# A minibinder against an Lrp/AsnC regulator

A phenylalanine on one of the target's β-strands gave this site its character, offering an aromatic ring among many polar and charged side chains. The target was an Lrp/AsnC family transcriptional regulator from Sphingosinithalassobacter, or possibly one domain of it, and the binder had 77 residues.

Target sequence: MRSTSASFRSSERLDSFDLQLLELLQQDALMTAERLADHVALSASAITRRVRRLRESGVIRADVAVLACDFTDARLNALVLVQVREHAEERGLGALRERLSATPEVQTLLDISGQYDLALLISARDMNDFNALTDRLLQQDPAVQRYETRFAKRTHKQSLFVPLGTGQD

Starting binder sequence: MSDQEVVRKILDIAEKKGYKASWSAGKNGYFVILVSGISEEDLEELEKEIKKIFPEMFEKFKIVFVNNEEELEKYLQ

The predicted pose of the binder on its target:
Amino acid sequence: MRSTSASFRSSERLDSFDLQLLELLQQDALMTAERLADHVALSASAITRRVRRLRESGVIRADVAVLACDFTDARLNALVLVQVREHAEERGLGALRERLSATPEVQTLLDISGQYDLALLISARDMNDFNALTDRLLQQDPAVQRYETRFAKRTHKQSLFVPLGTGQD
Amino acid sequence: MSDQEVVRKILDIAEKKGYKASWSAGKNGYFVILVSGISEEDLEELEKEIKKIFPEMFEKFKIVFVNNEEELEKYLQ
Repeated sequence: MRSTSASFRSSERLDSFDLQLLELLQQDALMTAERLADHVALSASAITRRVRRLRESGVIRADVAVLACDFTDARLNALVLVQVREHAEERGLGALRERLSATPEVQTLLDISGQYDLALLISARDMNDFNALTDRLLQQDPAVQRYETRFAKRTHKQSLFVPLGTGQD
Repeated sequence: MSDQEVVRKILDIAEKKGYKASWSAGKNGYFVILVSGISEEDLEELEKEIKKIFPEMFEKFKIVFVNNEEELEKYLQ
């Protein structure tokens, strides 16, 4: 059964073939239409048209290189939990979210439930860089009541892969 | 040695002694190492051991050791 994703920029629905292509391309975006045809029951020309549409529509948001974990572990990585102040919307919480979203060192930004309101994954060069980042982004922001940090010991996995299942024809 | 490696090694020292430990950043530039379930006496010994191994880190940064969440909270405010 086909599903509609909230990330679509159009009302166009994705079919089973689109989902198969998306799973393969999330593993190797450099696969040619000919190679994809070895796994998906479509001609290479049909695959080319579909992949172009998926990119032009924004379903495929970006094509980026993923670096080896050695690069990740050379940095100081932290999970940061942020508690916002009462009436945070009046204190500029929206602007805070925008700044965090625009900051390359903030690799993940989530609204969460419970005692804390935001969860961030921050990749900093070192402890001095981490202090400067959090000072600028959190400590000095009037919407932030406090934040708690947990520095990572090692990175075992960081993935952007979204499982789409095997859809039914 | 990178700061990431220092963090990992320090936490490993505490964990090899049987304690759960975490490394946090707090307000006013503090870094806080929480070692759960350790006595104050044993925490002082652990701190001395770690400072001996990584003296430059403790010269460069404000790092404190605590043994419970209540003490950790004082540095998060």

That phenylalanine, F151, paired with the binder's first strand through a backbone hydrogen bond. The binder's first helix lay against target M127 and K153, and its fourth helix reached target R146 and E148.

All structures and effects came from comparing computed models, and none was measured. Each round made substitutions in the template, meaning the best design up to that point.

## Round 1: D12G, S24D, A25I, F31L

In this binder, D12G, S24D, A25I and F31L sharply reduced predicted binding. The variant could not be placed reliably, so only the old contacts offered clues. Binder D12 had formed a salt bridge with target K153, and S24 had hydrogen-bonded to target T149 and R150. Binder A25 and F31 had both rested against target F151. No single substitution could be blamed.

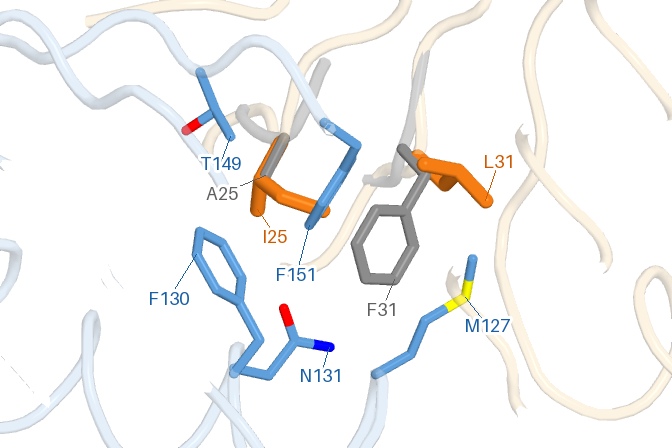
A25I and F31L, laid onto the template's pose near target F130 and F151, with old side chains gray, new ones orange and target residues blue. In every panel, a dashed line is a polar contact in that particular model; the description keeps to bonds found in a majority of the models.

## Round 2: A25S, K27P

Predicted affinity with A25S and K27P showed no real departure from the template, and neither was retained. On the binder's first strand, serine gave up alanine's contact with target F130, kept F151 and hydrogen-bonded to T149, perhaps an even exchange. In the following loop, proline touched target Q139 as lysine had.

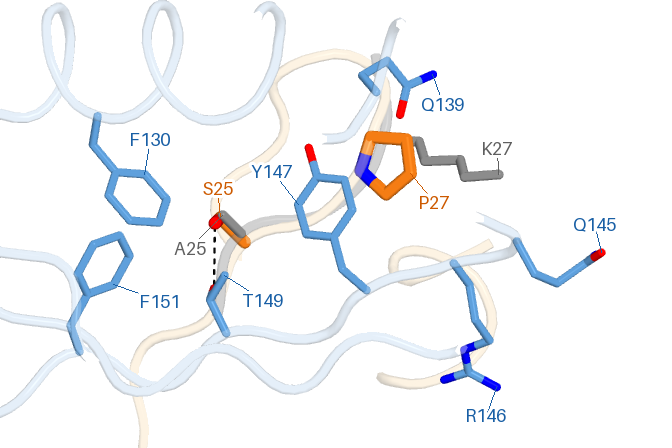
A25S and K27P with target F130, Q139, T149 and F151.

## Round 3: W23M, Q77N

The W23M and Q77N changes helped modelled binding, and this variant became the template. Methionine lost tryptophan's contact with target M127 but still lay against F151 and preserved the backbone bond to it, so a large ring seemed unnecessary here. At the binder's C-terminus, asparagine met target Y147, whereas glutamine had lacked a steady partner. Either substitution could have supplied the gain.

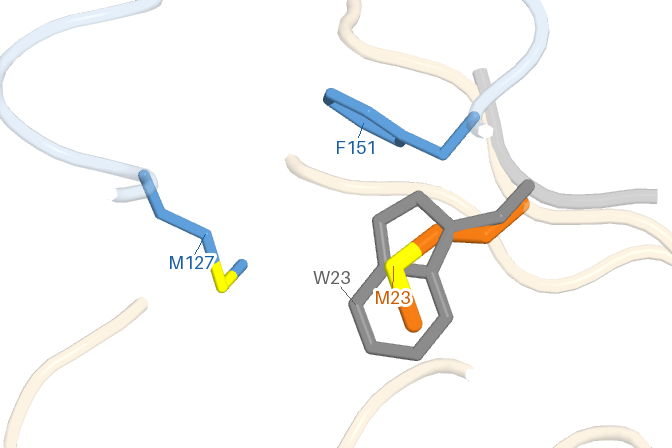
W23M with target M127 and F151.

## Round 4: Q4Y, M57W

Predicted binding with Q4Y and M57W worsened greatly. In the binder's first helix, Q4 had hydrogen-bonded to the target backbone at A152 and K153, and tyrosine kept only the K153 bond. In the third helix, tryptophan touched target M127 as methionine had. Binder A25 also lost its backbone bond to target T149, suggesting that the added bulk disturbed the strand's fit.

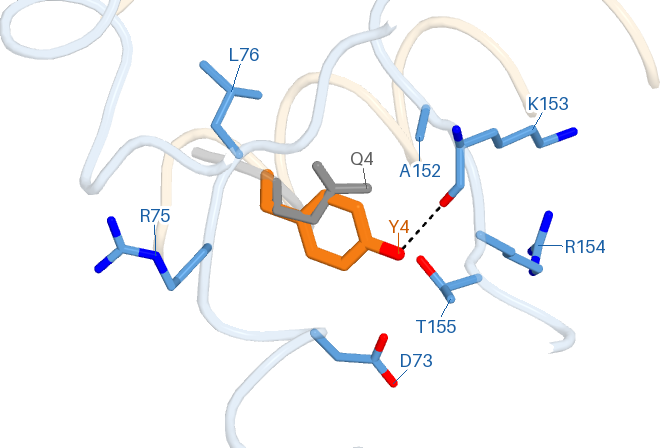
Q4Y with target D73, R75, A152 and K153.

## Round 5: D3E, Q4W, E15I, L76W

D3E, Q4W, E15I and L76W were expected to render the binder far less potent than the template. No dependable complex emerged. Isoleucine could not replace binder E15's salt bridge to target K153, and tryptophan lacked the amide of Q4. Lengthening D3 beside target M127, or enlarging binder L76 beside target E148, might also have contributed.

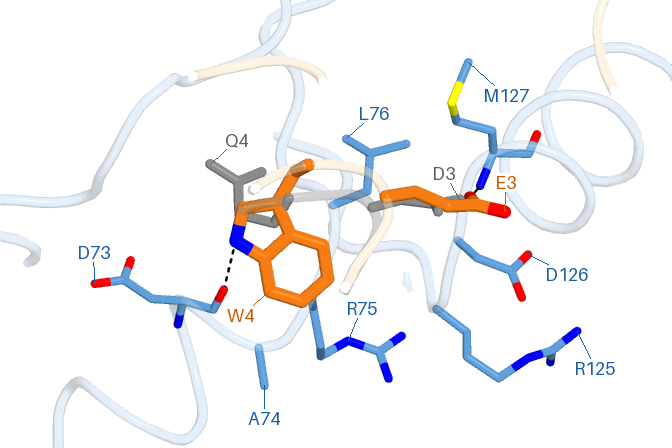
Q4W and D3E with target R75, D126 and M127.

## Round 6: L11R, A25T

Applied to this binder, L11R and A25T were predicted to be strongly detrimental, leaving its position uncertain. Binder L11 had leaned on target K153, where arginine would bring like charges together. Threonine, like the earlier isoleucine, branches next to the backbone and may have crowded a space near target F130 and F151 that accepted alanine and serine.

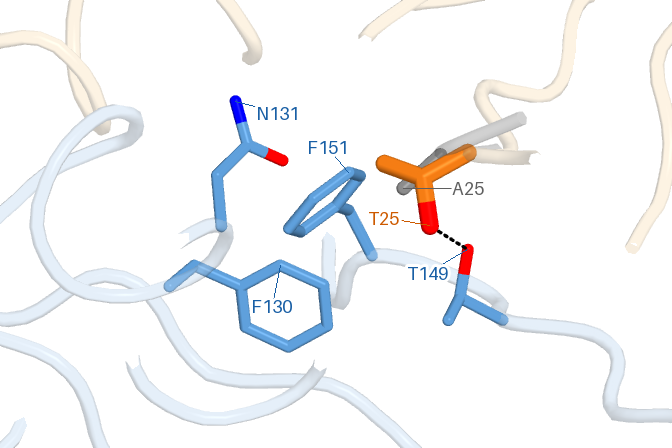
A25T with target F130, T149 and F151.

## Round 7: Q4I, R8N, L11Y, F31R

In this binder, Q4I, R8N, L11Y and F31R cut predicted binding severely. The model settled on no arrangement. The first three substitutions altered the helix face that had met target K153, while F31R put a charge where a ring had touched target M127, N131 and F151. Their separate costs remained unknown.

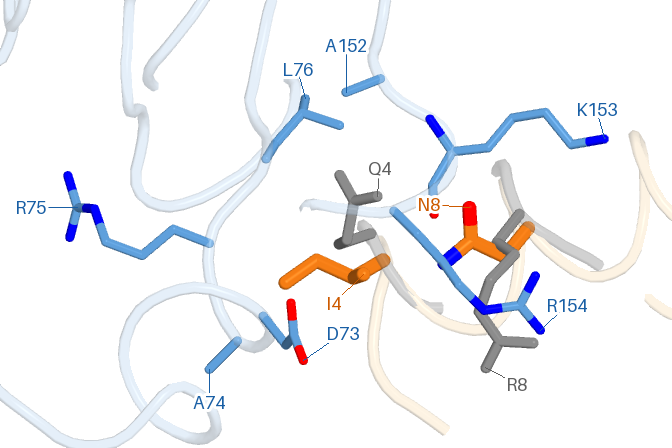
Q4I and R8N, laid onto the template's pose near target R75, K153 and R154.

## Round 8: S22G, N28T, I33V, E73Q

Computed affinity with S22G, N28T, I33V and E73Q stayed level with the template, which was kept. Binder positions 22, 28 and 33 had little or no target contact. In the fourth helix, E73 had formed a salt bridge with target R146 but sat near the like charge of E148, whereas neutral glutamine hydrogen-bonded to both. Elsewhere, the binder gained backbone bonds and lost D12's salt bridge to target K153, so the effects may have cancelled.

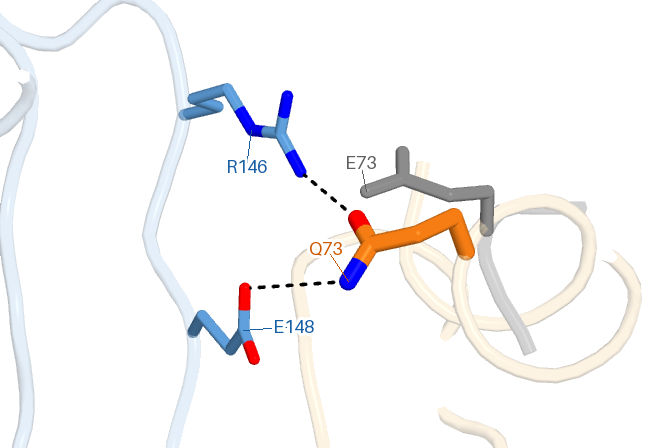
E73Q with target R146 and E148.

## Round 9: G29R, F31T

The G29R and F31T changes hurt predicted binding. Arginine reached from a binder loop to form a salt bridge with target D135, but threonine kept none of F31's contacts. Binder D3 and M57 also stopped resting against target M127. The loss of nonpolar contact probably outweighed the new charge pair.

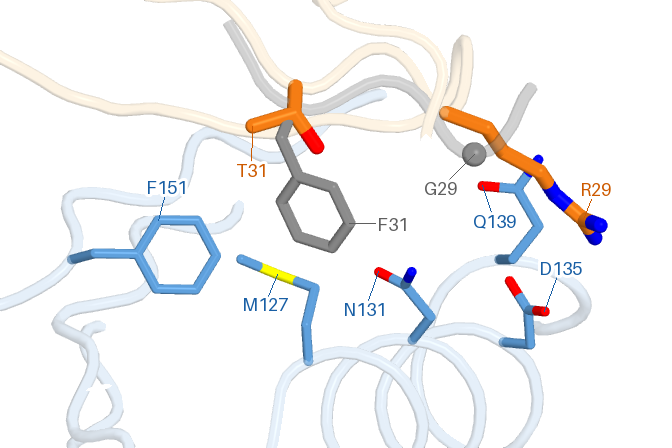
G29R and F31T with target M127, N131, D135 and F151.

## Round 10: D3R, R8K

Modelled binding with D3R and R8K worsened steeply, and no convincing complex formed. Binder D3 had sat near the like charge of target D126, so arginine might have seemed suitable. However, aspartate had also hydrogen-bonded to the backbone of target M127, a role that arginine might not fill. R8K preserved the charge but shortened a side chain lying along target K153 and R154.

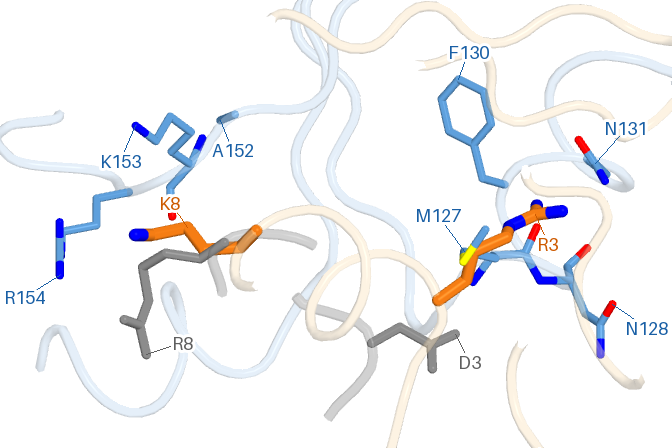
D3R and R8K, laid onto the template's pose near target M127, K153 and R154.

## Round 11: R8K, L11K, S22E, L72P

R8K, L11K, S22E and L72P were expected to leave the binder much less potent. Its placement was unresolved. L11K again set a positive charge by target K153. Binder S22 and L72 had only grazed target R150, but proline could have distorted the fourth helix.

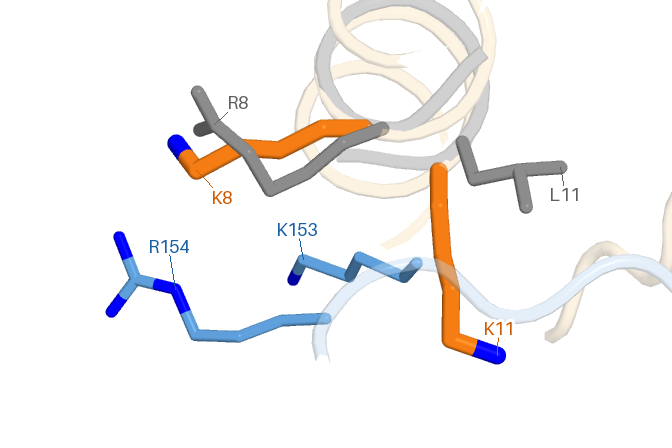
R8K and L11K with target K153 and R154.

## Round 12: R8M, L76M

Applied together, R8M and L76M were predicted to be detrimental. Methionine at binder position 8 kept target K153 but lost R154. At binder position 76, it left target E148 and merely brushed Y147. Removing the like charge near R154 apparently did not repay the lost contact.

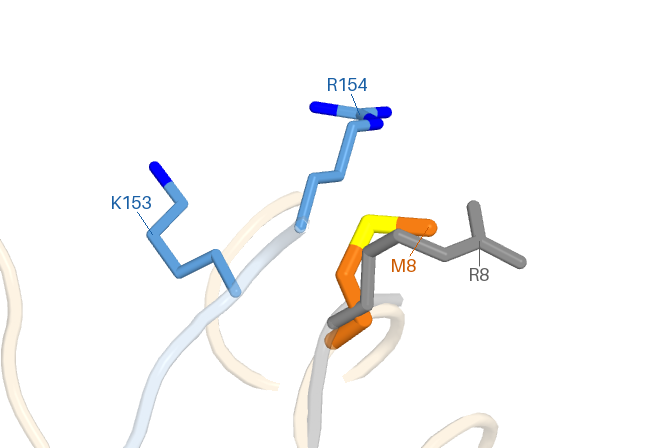
R8M with target K153 and R154.

## Round 13: A25S, G29K, E56K, E73Q

In this binder, A25S, G29K, E56K and E73Q boosted predicted binding, and all entered the template. Where glycine had scarcely met the target, lysine formed a salt bridge with D135 and hydrogen-bonded to T134, Y147 and the N131 backbone. Binder S25 and Q73 repeated their earlier hydrogen bonds, while K56 had no steady partner. Since A25S and E73Q had appeared in neutral rounds, G29K was the likeliest contributor, although it was not isolated. Unlike in round 9, binder F31 was intact.

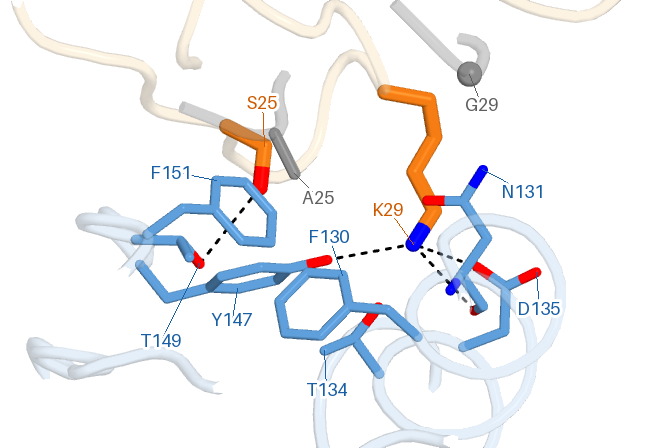
A25S and G29K with target T134, D135, Y147 and T149.

## Round 14: S2F, L76Y

Predicted affinity with S2F and L76Y declined from the template. Near the binder's N-terminus, phenylalanine gained contact and a backbone bond with target M127, but binder D3 lost its own bond to that residue. Tyrosine kept target E148, reached R146 and hydrogen-bonded to R150. The contacts did not readily explain the decline, though displacement of D3 may have mattered.

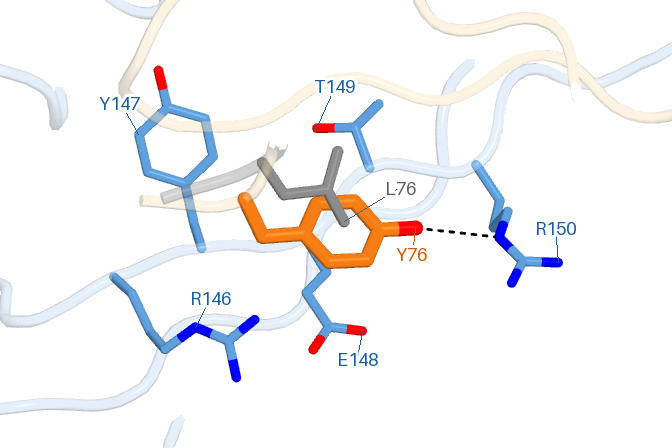
L76Y with target R146, E148 and R150.

## Round 15: V7I, L72K

The V7I and L72K changes helped predicted binding and were carried forward. In the binder's first helix, the slightly larger isoleucine rested on target F151, which valine had only skimmed. In the fourth helix, lysine formed a salt bridge with target E148 despite the nearby positive R150. Binder Q4 traded its bonds to the target backbone at A152 and K153 for bonds to target D73 and N77. Both substitutions plausibly contributed.

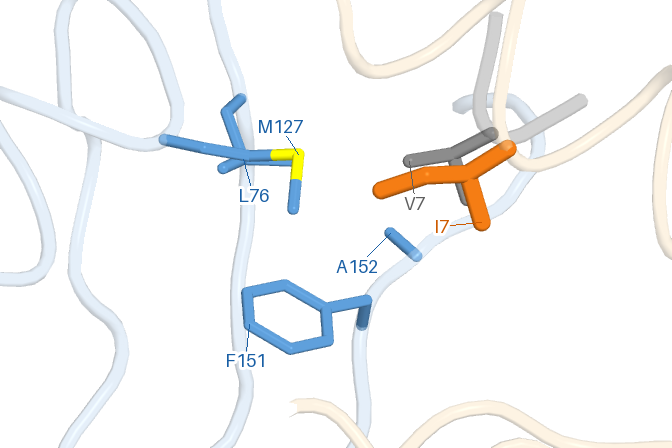
V7I with target L76, M127 and F151.

## The final design

Round 15 gave the best design, predicted to bind far better than the start, with a confidently modelled interface. It carried V7I, W23M, A25S, G29K, E56K, L72K, E73Q and Q77N.

Final binder sequence: MSDQEVIRKILDIAEKKGYKASMSSGKNKYFVILVSGISEEDLEELEKEIKKIFPKMFEKFKIVFVNNEEEKQKYLN

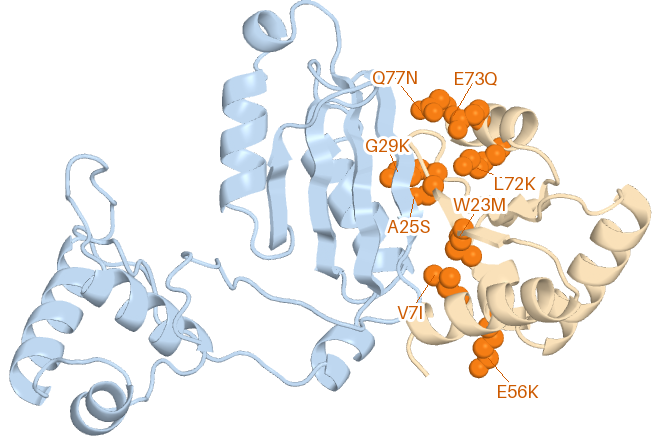
The final complex, with the target pale blue, the binder pale orange and side chains that differ from the start as orange spheres.

## What the target favored

The predictions favored nonpolar cover for target F151 and M127, supplied by binder I7, M23, F31, M57 and F61. Binder positions 23 and 25 paired with the target strand, and position 25 suited a small, unbranched side chain.

Around this core, the models favored lysines at binder positions 29 and 72 for target D135 and E148, and a neutral amide at 73 between target R146 and E148. Target K153 suited the acidic binder D12 and E15, together with nonpolar L11.

The predictions argued against branching at binder position 25, positive charge at 11, bulky hydrophobic residues at 4, proline in the fourth helix, and replacing binder D3, R8, F31 or L76. Because substitutions always came in groups, each of these preferences remained an inference.